Designing a nanobody against a Hymenobacter DUF922 domain-containing protein

The target, a DUF922 domain-containing protein from an unclassified Hymenobacter: MAALTSANIDVQVGCKDFVFSSQVQAVFMPTESWVREATKASPELLRHEQLHFDITELYARRMRQKLSQTQFDCQHLQPKFQNLTKAMFSEWQREEARYDQATNHGLNKPQQQLWETQVQQKLAQLEQFALAQ

The starting nanobody: EVQLVESGGGLVQAGESLRLSCAASGSIPGLLMVGWYRQPPGKQREGVAAITRNGDTDYAESVKGRFAISKANAKNTVYLQMNSLRPEDTAVYYCKVFLVLGAYWGQGTQVTVSS

In silico complex, binder last:
């Protein structure tokens, strides 16, 4: 399968007047080859790739939740902030791998449907951590 | 892998200026911020200045108003402009890059300020 997954989690930090802030966004950063292959992809493959982005958004919401529960000092980001980001990225990458494995990269339709349902339920549980739109 | 190269250090007289550079080679995915640190002779390494990816800056009290951190994103380079240098600023200066998955130090550059 071509490398059609181009979703990532972008993390930015700010420190203005000693006030810590962070922004976490699910982002889509396709390569040119990804765009070329996507125009040829079946609807089933595109559904599979859409769920990769949905999982990425789920973990962006989880990260926003964790960050809202923790106080950070602008001058002492290590180790606390980096430990959090490392853990969350590791969990996200493991979930992405489990998704591909369970669905055989979208070819296992019952598993694809199960994953779609479960991810949508989890997104709904974290709707308060969605970015405003 | 990230490799950092500091430059711009040297010997100067008190009151003079230097500009340090920290150039990153390779990919820096997940960049959070870059900091400048210094280690004076016989002392612990201490923070000097920091700049986040979005441009927010912070400084140690001892350098506020004299030092300025900036970046040139197109060059993957962060600068430390050091004005009104004092003998107390004598140290090895290091840059440190903070990424979401790790942190990396440069090799250090010596700054010596004579009275």
């Amino acid at each position: 399968m071509a490398a059609l997954t181009s979703a990532n989690i972008d993390v930015q930090v700010g420190c203005k007047d000693f006030v810590f802030s962070s922004q976490v966004q699910a982002v889509f950063m396709p390569t040119e080859s990804w765009v070329r292959e996507a125009t040829k992809a079946s609807p089933e493959l595109l559904r599979h790739e859409q769920l990769h982005f949905d999982i990425t958004e789920l973990y962006a919401r989880r990260m926003r939740q964790k960050l809202s529960q923790t106080q950070f000092d602008c001058q002492h980001l290590q180790p606390k902030f980096q430990n959090l980001t490392k853990a969350m990225f590791s969990e996200w990458q493991r979930e992405e791998a489990r998704y591909d494995q369970a669905t055989n990269h979208g070819l296992n339709k019952p598993q694809q449907q199960l994953w779609e349902t479960q991810v949508q339920q989890k997104l709904a549980q974290l709707e308060q951590f969605a970015l405003a739109q | 892998e990230v490799q950092l190269v500091e430059s711009g250090g040297g010997l100067v007289q008190a009151g003079e200026s230097l500009r340090l550079s920290c150039a990153a080679s390779g990919s820096i995915p997940g960049l959070l911020m870059v900091g400048w640190y210094r280690q004076p002779p016989g002392k612990q390494r201490e923070g000097v200045a920091a700049i986040t990816r979005n441009g927010d800056t912070d400084y140690a009290e001892s350098v506020k108003g004299r030092f300025a951190i900036s970046k040139a994103n197109a060059k993957n380079t962060v600068y430390l402009q050091m004005n009104s240098l004092r003998p107390e600023d004598t140290a090895v200066y290091y840059c440190k890059v903070f990424l979401v998955l790790g942190a990396y130090w440069g090799q250090g550059t010596q700054v010596t300020v004579s009275s």

The site spanned a target strand from Asp10 to Lys16, a loop around Gln75 and Leu77, and a helix from Phe81 to Phe89. At the start, the nanobody's CDR2 lay along the strand, CDR3 faced the helix, and CDR1 reached between them. Numbering is sequential along each chain, with no antibody scheme applied.

Every structure and binding effect here was computed, and none was measured. In each round, a script made a replacement in the best design so far, the incumbent, and the two were compared.

Round 1. We began with Arg53Ile in CDR2. The arginine formed a salt bridge with target Asp10, hydrogen-bonded to the Val11 backbone and rested against Gln12. When the replacement was modeled, the complex was destabilized, and the starting design stayed. No reliable binding arrangement emerged. Isoleucine has neither a charge nor a side-chain hydrogen-bond donor, so it probably left this end of the strand unanchored.

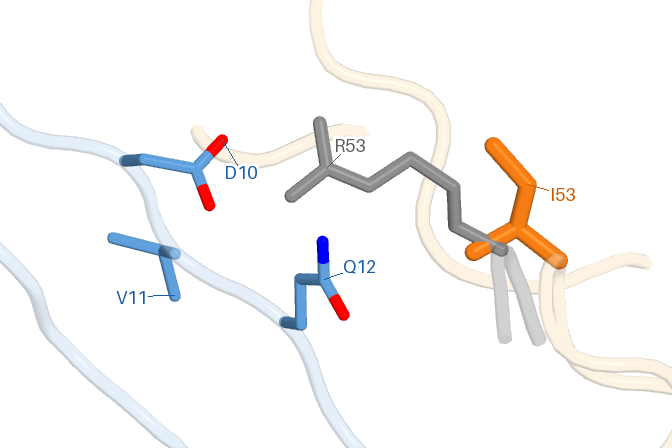
Arg53Ile near target Asp10, Val11 and Gln12, with the old side chain in gray, the new one in orange and target residues in blue. Each close-up shows one of several predicted models, with close polar atoms joined by dashes; a bond that most other predictions lack is treated as absent in the text.

Round 2. The binder was changed by Leu101Phe in CDR3, where leucine lay against Lys86 and Phe89 of the target helix. What followed for predicted binding was impairment, and the replacement was dropped. The nanobody could not be placed with confidence, so there were no contacts to explain why.

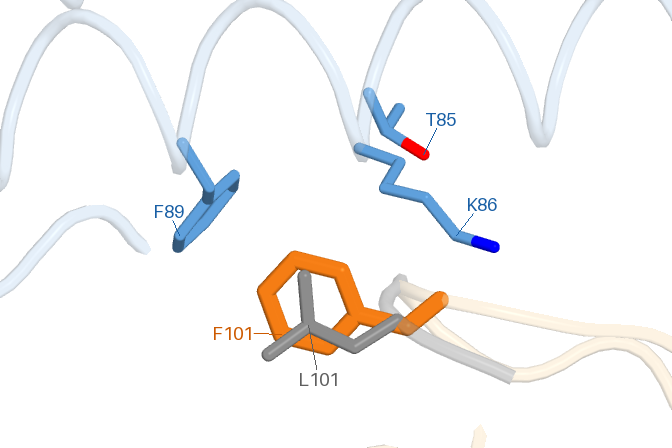
Leu101Phe beside target Thr85, Lys86 and Phe89.

Round 3. Next came Phe98Asp in CDR3, where the ring leaned on target Gln78. The predicted binding call was a large gain, and this design became the incumbent. Asp98 touched target Leu77, the binder's Leu99 backbone bonded to Gln78, and Val100 settled against Thr85. In CDR2, Asp56 lost its hold on target Cys15, while Asp58 traded a bond to Gln75 for contact with Cys15. The aspartate's own contact hardly explained so much; removing the bulky ring may have let the nanobody seat differently.

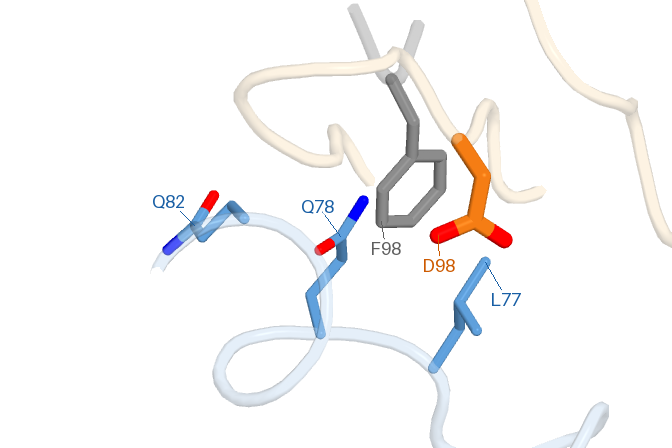
Phe98Asp with target Leu77, Gln78 and Gln82.

Round 4. Met33 in CDR1 nestled among target Val13, Cys74 and Leu77. When we introduced Met33Phe, what we saw was much looser predicted binding, so methionine stayed. The variant had no dependable docked position. A flexible chain can bend into a hydrophobic recess that a rigid ring probably could not fit.

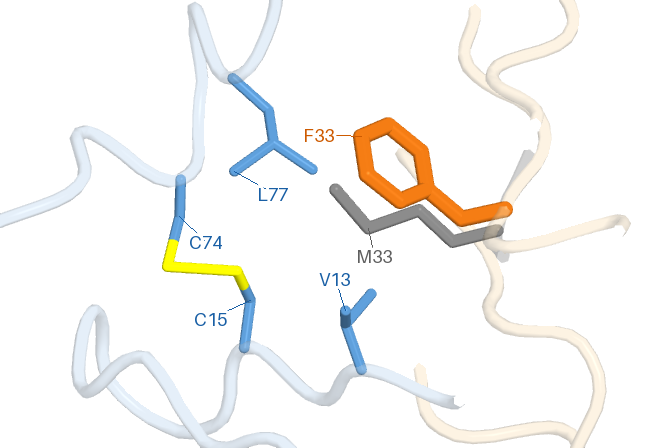
Met33Phe among target Val13, Cys15, Cys74 and Leu77.

Round 5. Leu101Phe was tried again, now alongside Asp98, with the leucine touching target Thr85, Lys86 and Phe89. Predicted affinity improved, and the replacement was carried forward. Phenylalanine kept the same partners, while the binder's Val100 lost contact with Phe89. The broader ring plausibly covered Phe89 and the hydrocarbon stem of Lys86 more fully. Only position 98 differed from round 2, so the value of this replacement depended on the rest of the loop.

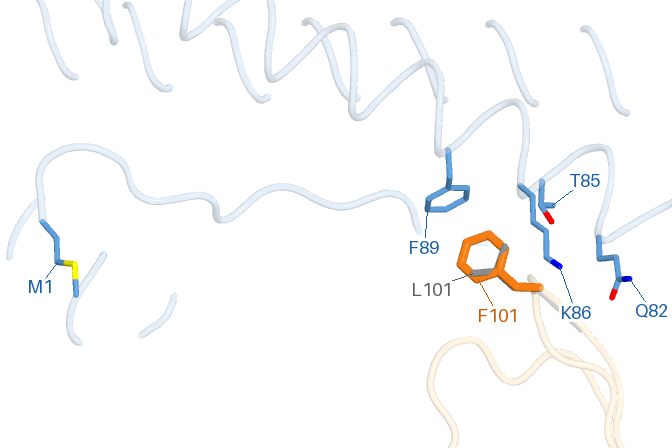
Leu101Phe with target Gln82, Thr85, Lys86 and Phe89.

Round 6. Thr57Leu altered a CDR2 residue that had no consistent contact with the target. Computed against the incumbent, the outcome was essentially flat for binding, and threonine remained. Leucine only grazed target Cys15, so its extra hydrophobic surface apparently found little to cover.

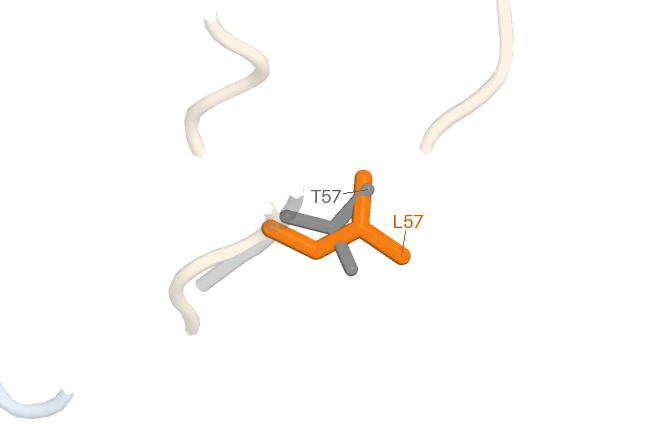
Thr57Leu, with no target residue near enough to be drawn.

Round 7. We then came to Asp58Ser in CDR2. The aspartate touched target Cys15 and Lys16 and bonded to the backbone of Asp17 and Phe18, which put it near Asp17's negative charge. When serine was modeled, the complex was stabilized, giving a new incumbent. Ser58 hydrogen-bonded to the backbone of Cys15, Asp17 and Phe18 and sat against the latter two. Elsewhere in the binder, Leu32 reached target Gln12, Thr52 reached Cys15, and Asp56 regained its bond to the Cys15 backbone. A neutral hydroxyl likely kept the hydrogen bonding while removing the repulsion.

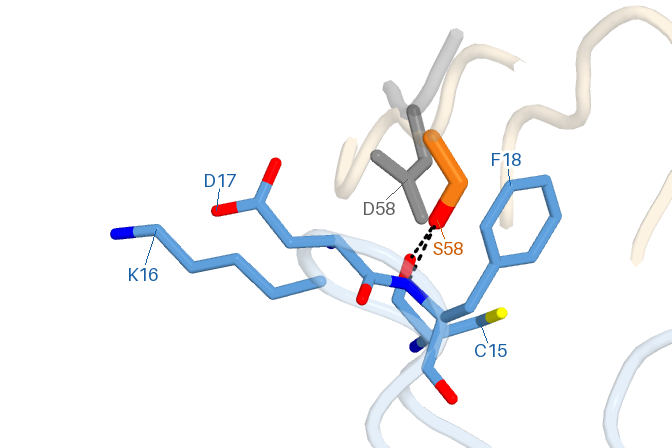
Asp58Ser beside target Cys15, Lys16, Asp17 and Phe18.

Round 8. The binder was changed by Phe101Asn, replacing the ring that lay across target Thr85, Lys86 and Phe89. The predicted consequence was impaired binding, and phenylalanine was kept. Asparagine merely brushed Gln82, although the binder's Val100 recovered its contact with Phe89. A short polar side chain presumably left too much of this helix patch uncovered.

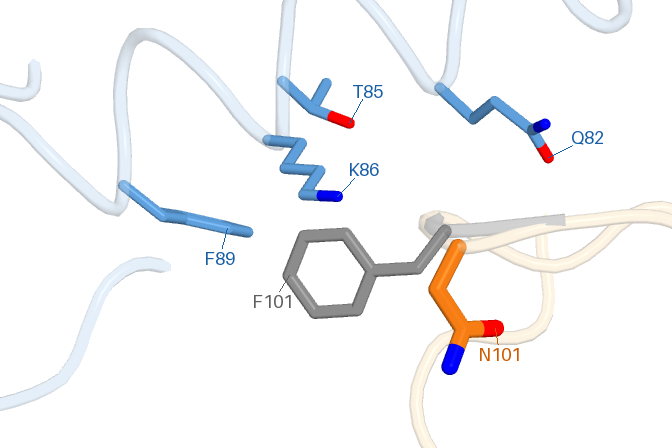
Phe101Asn with target Gln82, Thr85, Lys86 and Phe89.

Round 9. Ser58Glu replaced the serine bonded to the target backbone at Cys15, Asp17 and Phe18. The predicted binding call was a large loss, so serine stayed. Glutamate kept only the bond to the Asp17 backbone and lay close to that residue's like charge. The binder's Leu32 also lost Gln12, and Thr52 lost Val13 and Gly14. Repulsion had probably returned, with the longer side chain disturbing the fit along the strand.

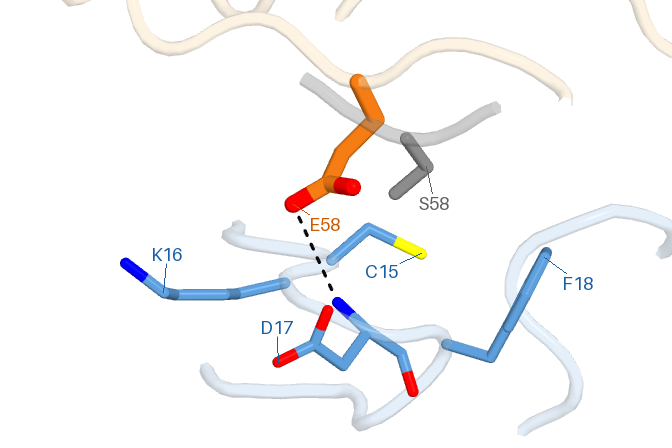
Ser58Glu beside target Cys15, Lys16, Asp17 and Phe18.

Round 10. Ser58Tyr replaced the same backbone-bonded serine. With tyrosine introduced, what we saw was roughly steady predicted binding, and the incumbent held. The ring touched target Cys15, Asp17, Phe18, Cys74 and Gln75, and the residue bonded to the Cys74 backbone. The binder's Met33 also reached Cys15, and Asp56 bonded to the Lys16 backbone. These additions may have offset serine's lost bonds. Since so large a residue fitted, charge looked like the main trouble with aspartate and glutamate.

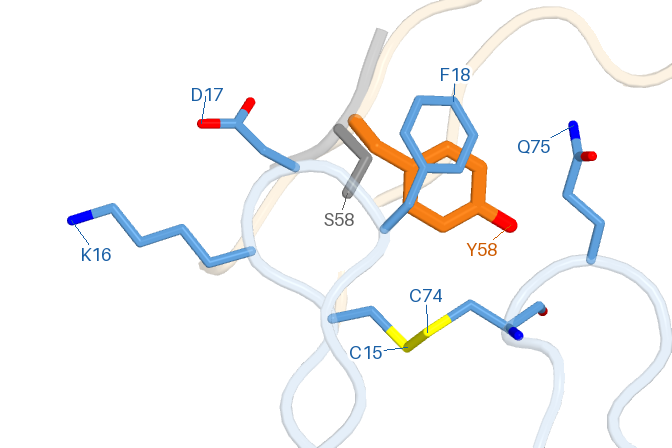
Ser58Tyr among target Cys15, Lys16, Asp17, Phe18, Cys74 and Gln75.

Round 11. Ala103Gly removed a methyl group from a CDR3 residue that only skimmed target Gln78 and Gln82. Predicted affinity was reduced, and alanine remained. Glycine skimmed the same residues, but over in CDR2, Asp56 let go of target Cys15, and Thr57 lost a backbone bond it had by then formed with Asp17. Local contacts did not explain this, though glycine may have made the loop too flexible.

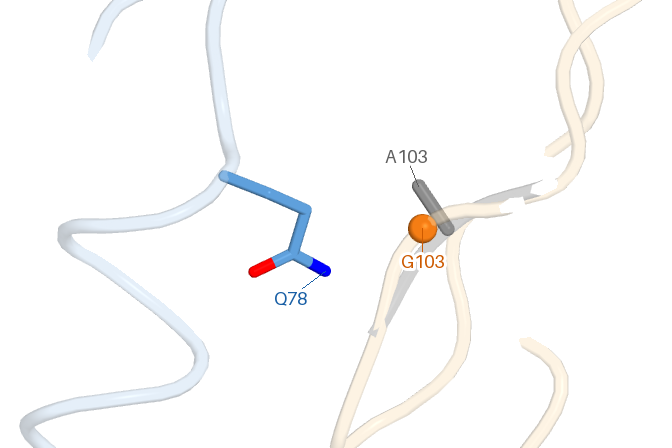
Ala103Gly near target Gln78.

Round 12. Asp56Glu lengthened a CDR2 side chain that touched target Cys15 and Lys16, at a position bonded to the Cys15 backbone. Against the incumbent, the computed outcome was about flat for binding, so aspartate stayed. Glutamate kept those contacts and added a bond to the Lys16 backbone, while the binder's Thr57 lost its bond with Asp17. Either acid seemed able to do this job.

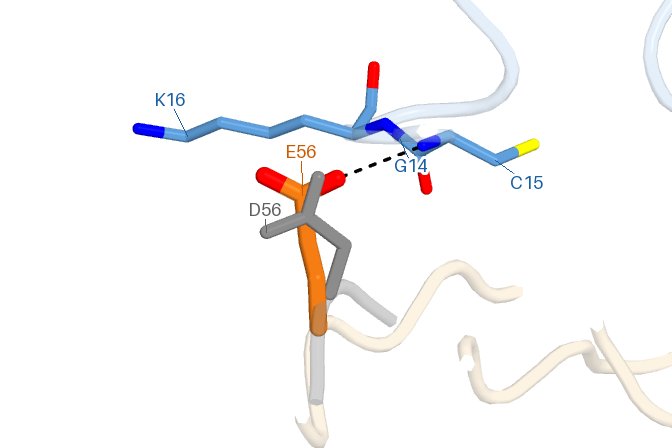
Asp56Glu beside target Gly14, Cys15 and Lys16.

Round 13. Thr52Trp replaced a small CDR2 residue lying against target Val13, Gly14 and Cys15. When it was modeled, the complex was strongly destabilized, and threonine was retained. Tryptophan kept those partners and reached Cys74, and the binder's Arg53 and Asn54 gained bonds to the strand backbone. However, Met33 lost target Cys74 and Leu77, and Leu32 lost Gln12. The large ring probably crowded CDR1 out of place, costing more than the new contacts were worth.

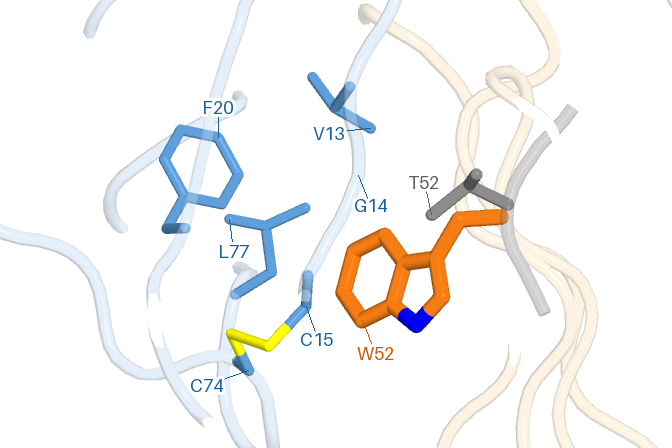
Thr52Trp among target Val13, Gly14, Cys15, Phe20, Cys74 and Leu77.

Round 14. The binder was changed by Leu32His in CDR1, where leucine fitted against target Val11, Gln12, Val13 and Phe81. What followed was a severe impairment of predicted binding, and leucine stayed. The model gave no trustworthy placement. A flat, polar ring likely suited this mostly hydrophobic spot poorly in shape, chemistry or both.

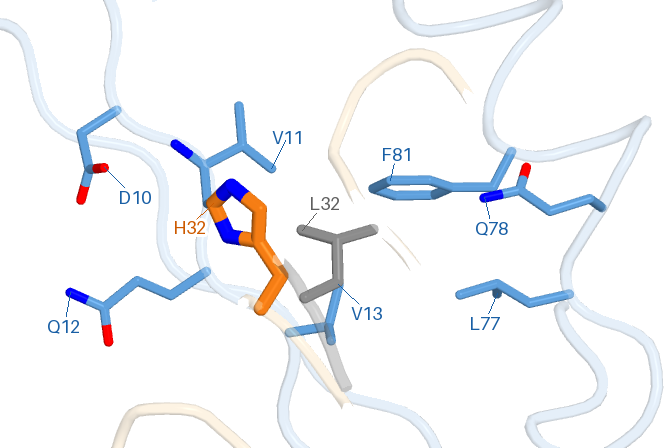
Leu32His with target Val11, Gln12, Val13 and Phe81 among the residues drawn.

Round 15. Leu99Phe altered a CDR3 residue that bonded to target Gln78 through its backbone. The predicted binding call was no real change, and the incumbent stood. Phenylalanine made the same bond, which suggested that the main chain did the work here.

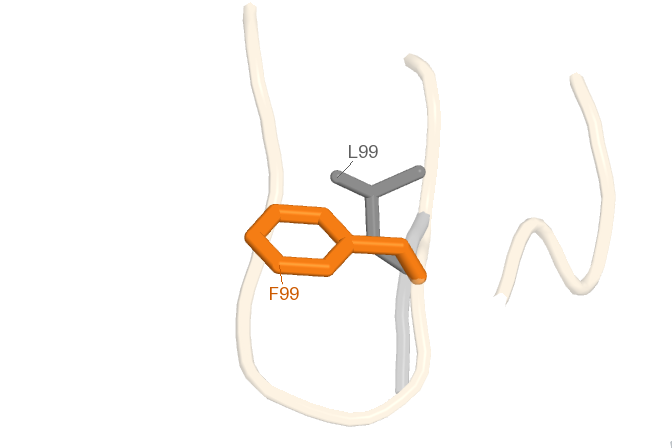
Leu99Phe, with no target residue within drawing range.

Round 16. Asp56Pro replaced the aspartate that bonded to the target's Cys15 backbone and touched Cys15 and Lys16. Introducing it gave looser predicted binding, so it was discarded. Proline made no lasting contact. The binder's Thr52 lost Val13 and Cys15, and Leu32 lost Gln12, despite a few gains elsewhere. Unlike glutamate, proline has no polar side chain, and its ring may also have distorted the CDR2 turn.

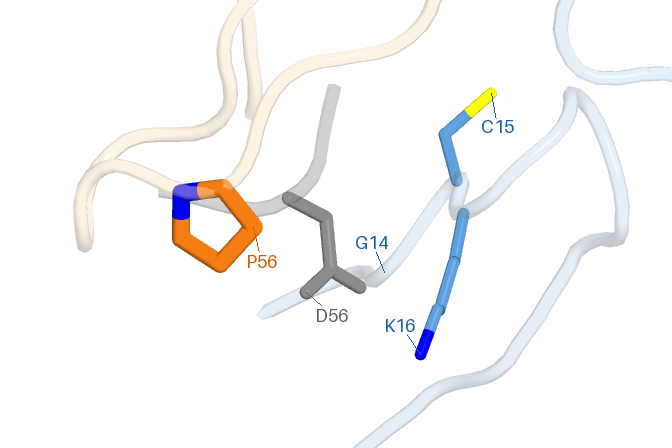
Asp56Pro beside target Gly14, Cys15 and Lys16.

Round 17. Leu32Phe again replaced the leucine set against target Val11, Gln12, Val13 and Phe81. Predicted affinity was sharply reduced, and leucine was kept. As with histidine, no convincing complex was found. Because this ring was hydrophobic, the pair of results pointed to shape or bulk as the shared problem.

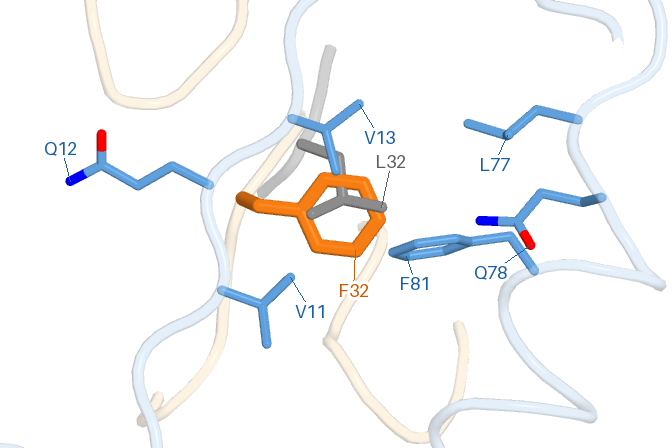
Leu32Phe with target Val11, Gln12, Val13, Leu77, Gln78 and Phe81.

The best design overall was the incumbent from round 7, carrying Asp58Ser+Phe98Asp+Leu101Phe. It was predicted to bind far better than the start, with a confidently modeled interface.

Its sequence: EVQLVESGGGLVQAGESLRLSCAASGSIPGLLMVGWYRQPPGKQREGVAAITRNGDTSYAESVKGRFAISKANAKNTVYLQMNSLRPEDTAVYYCKVDLVFGAYWGQGTQVTVSS

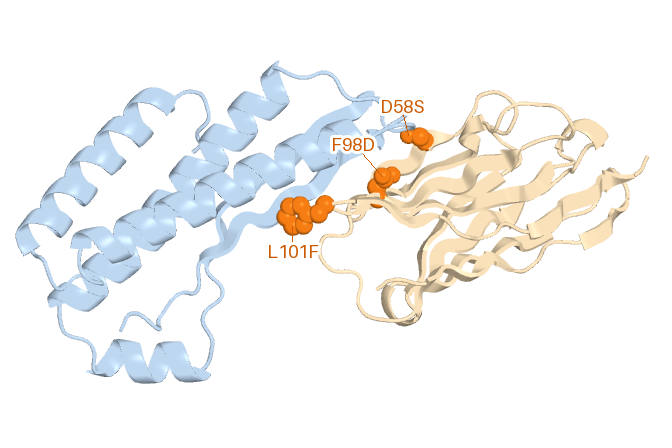
The whole final complex, with the target in pale blue, the binder in pale orange and the side chains that differ from the start as orange spheres.

So what did this target want from a binder? At the center, the predictions favored aliphatic side chains: the binder's Leu32 against target Val11, Val13 and Phe81, and Met33 against Cys74 and Leu77, with a small Thr52 beside them. Along the strand and the loop after it, they favored Arg53 opposite target Asp10, either acid at 56, and a neutral hydrogen-bonding residue, serine or tyrosine, at 58. On the helix side, they favored aspartate over phenylalanine at 98 and, with that in place, an aromatic ring at 101 against target Phe89. Positions 57 and 99 contributed through their backbones and tolerated the hydrophobic replacements tried.

The predictions argued against aromatic rings at 32, 33 and 52, negative charge at 58 beside target Asp17, isoleucine at 53, proline at 56, a small polar residue at 101, and glycine at 103.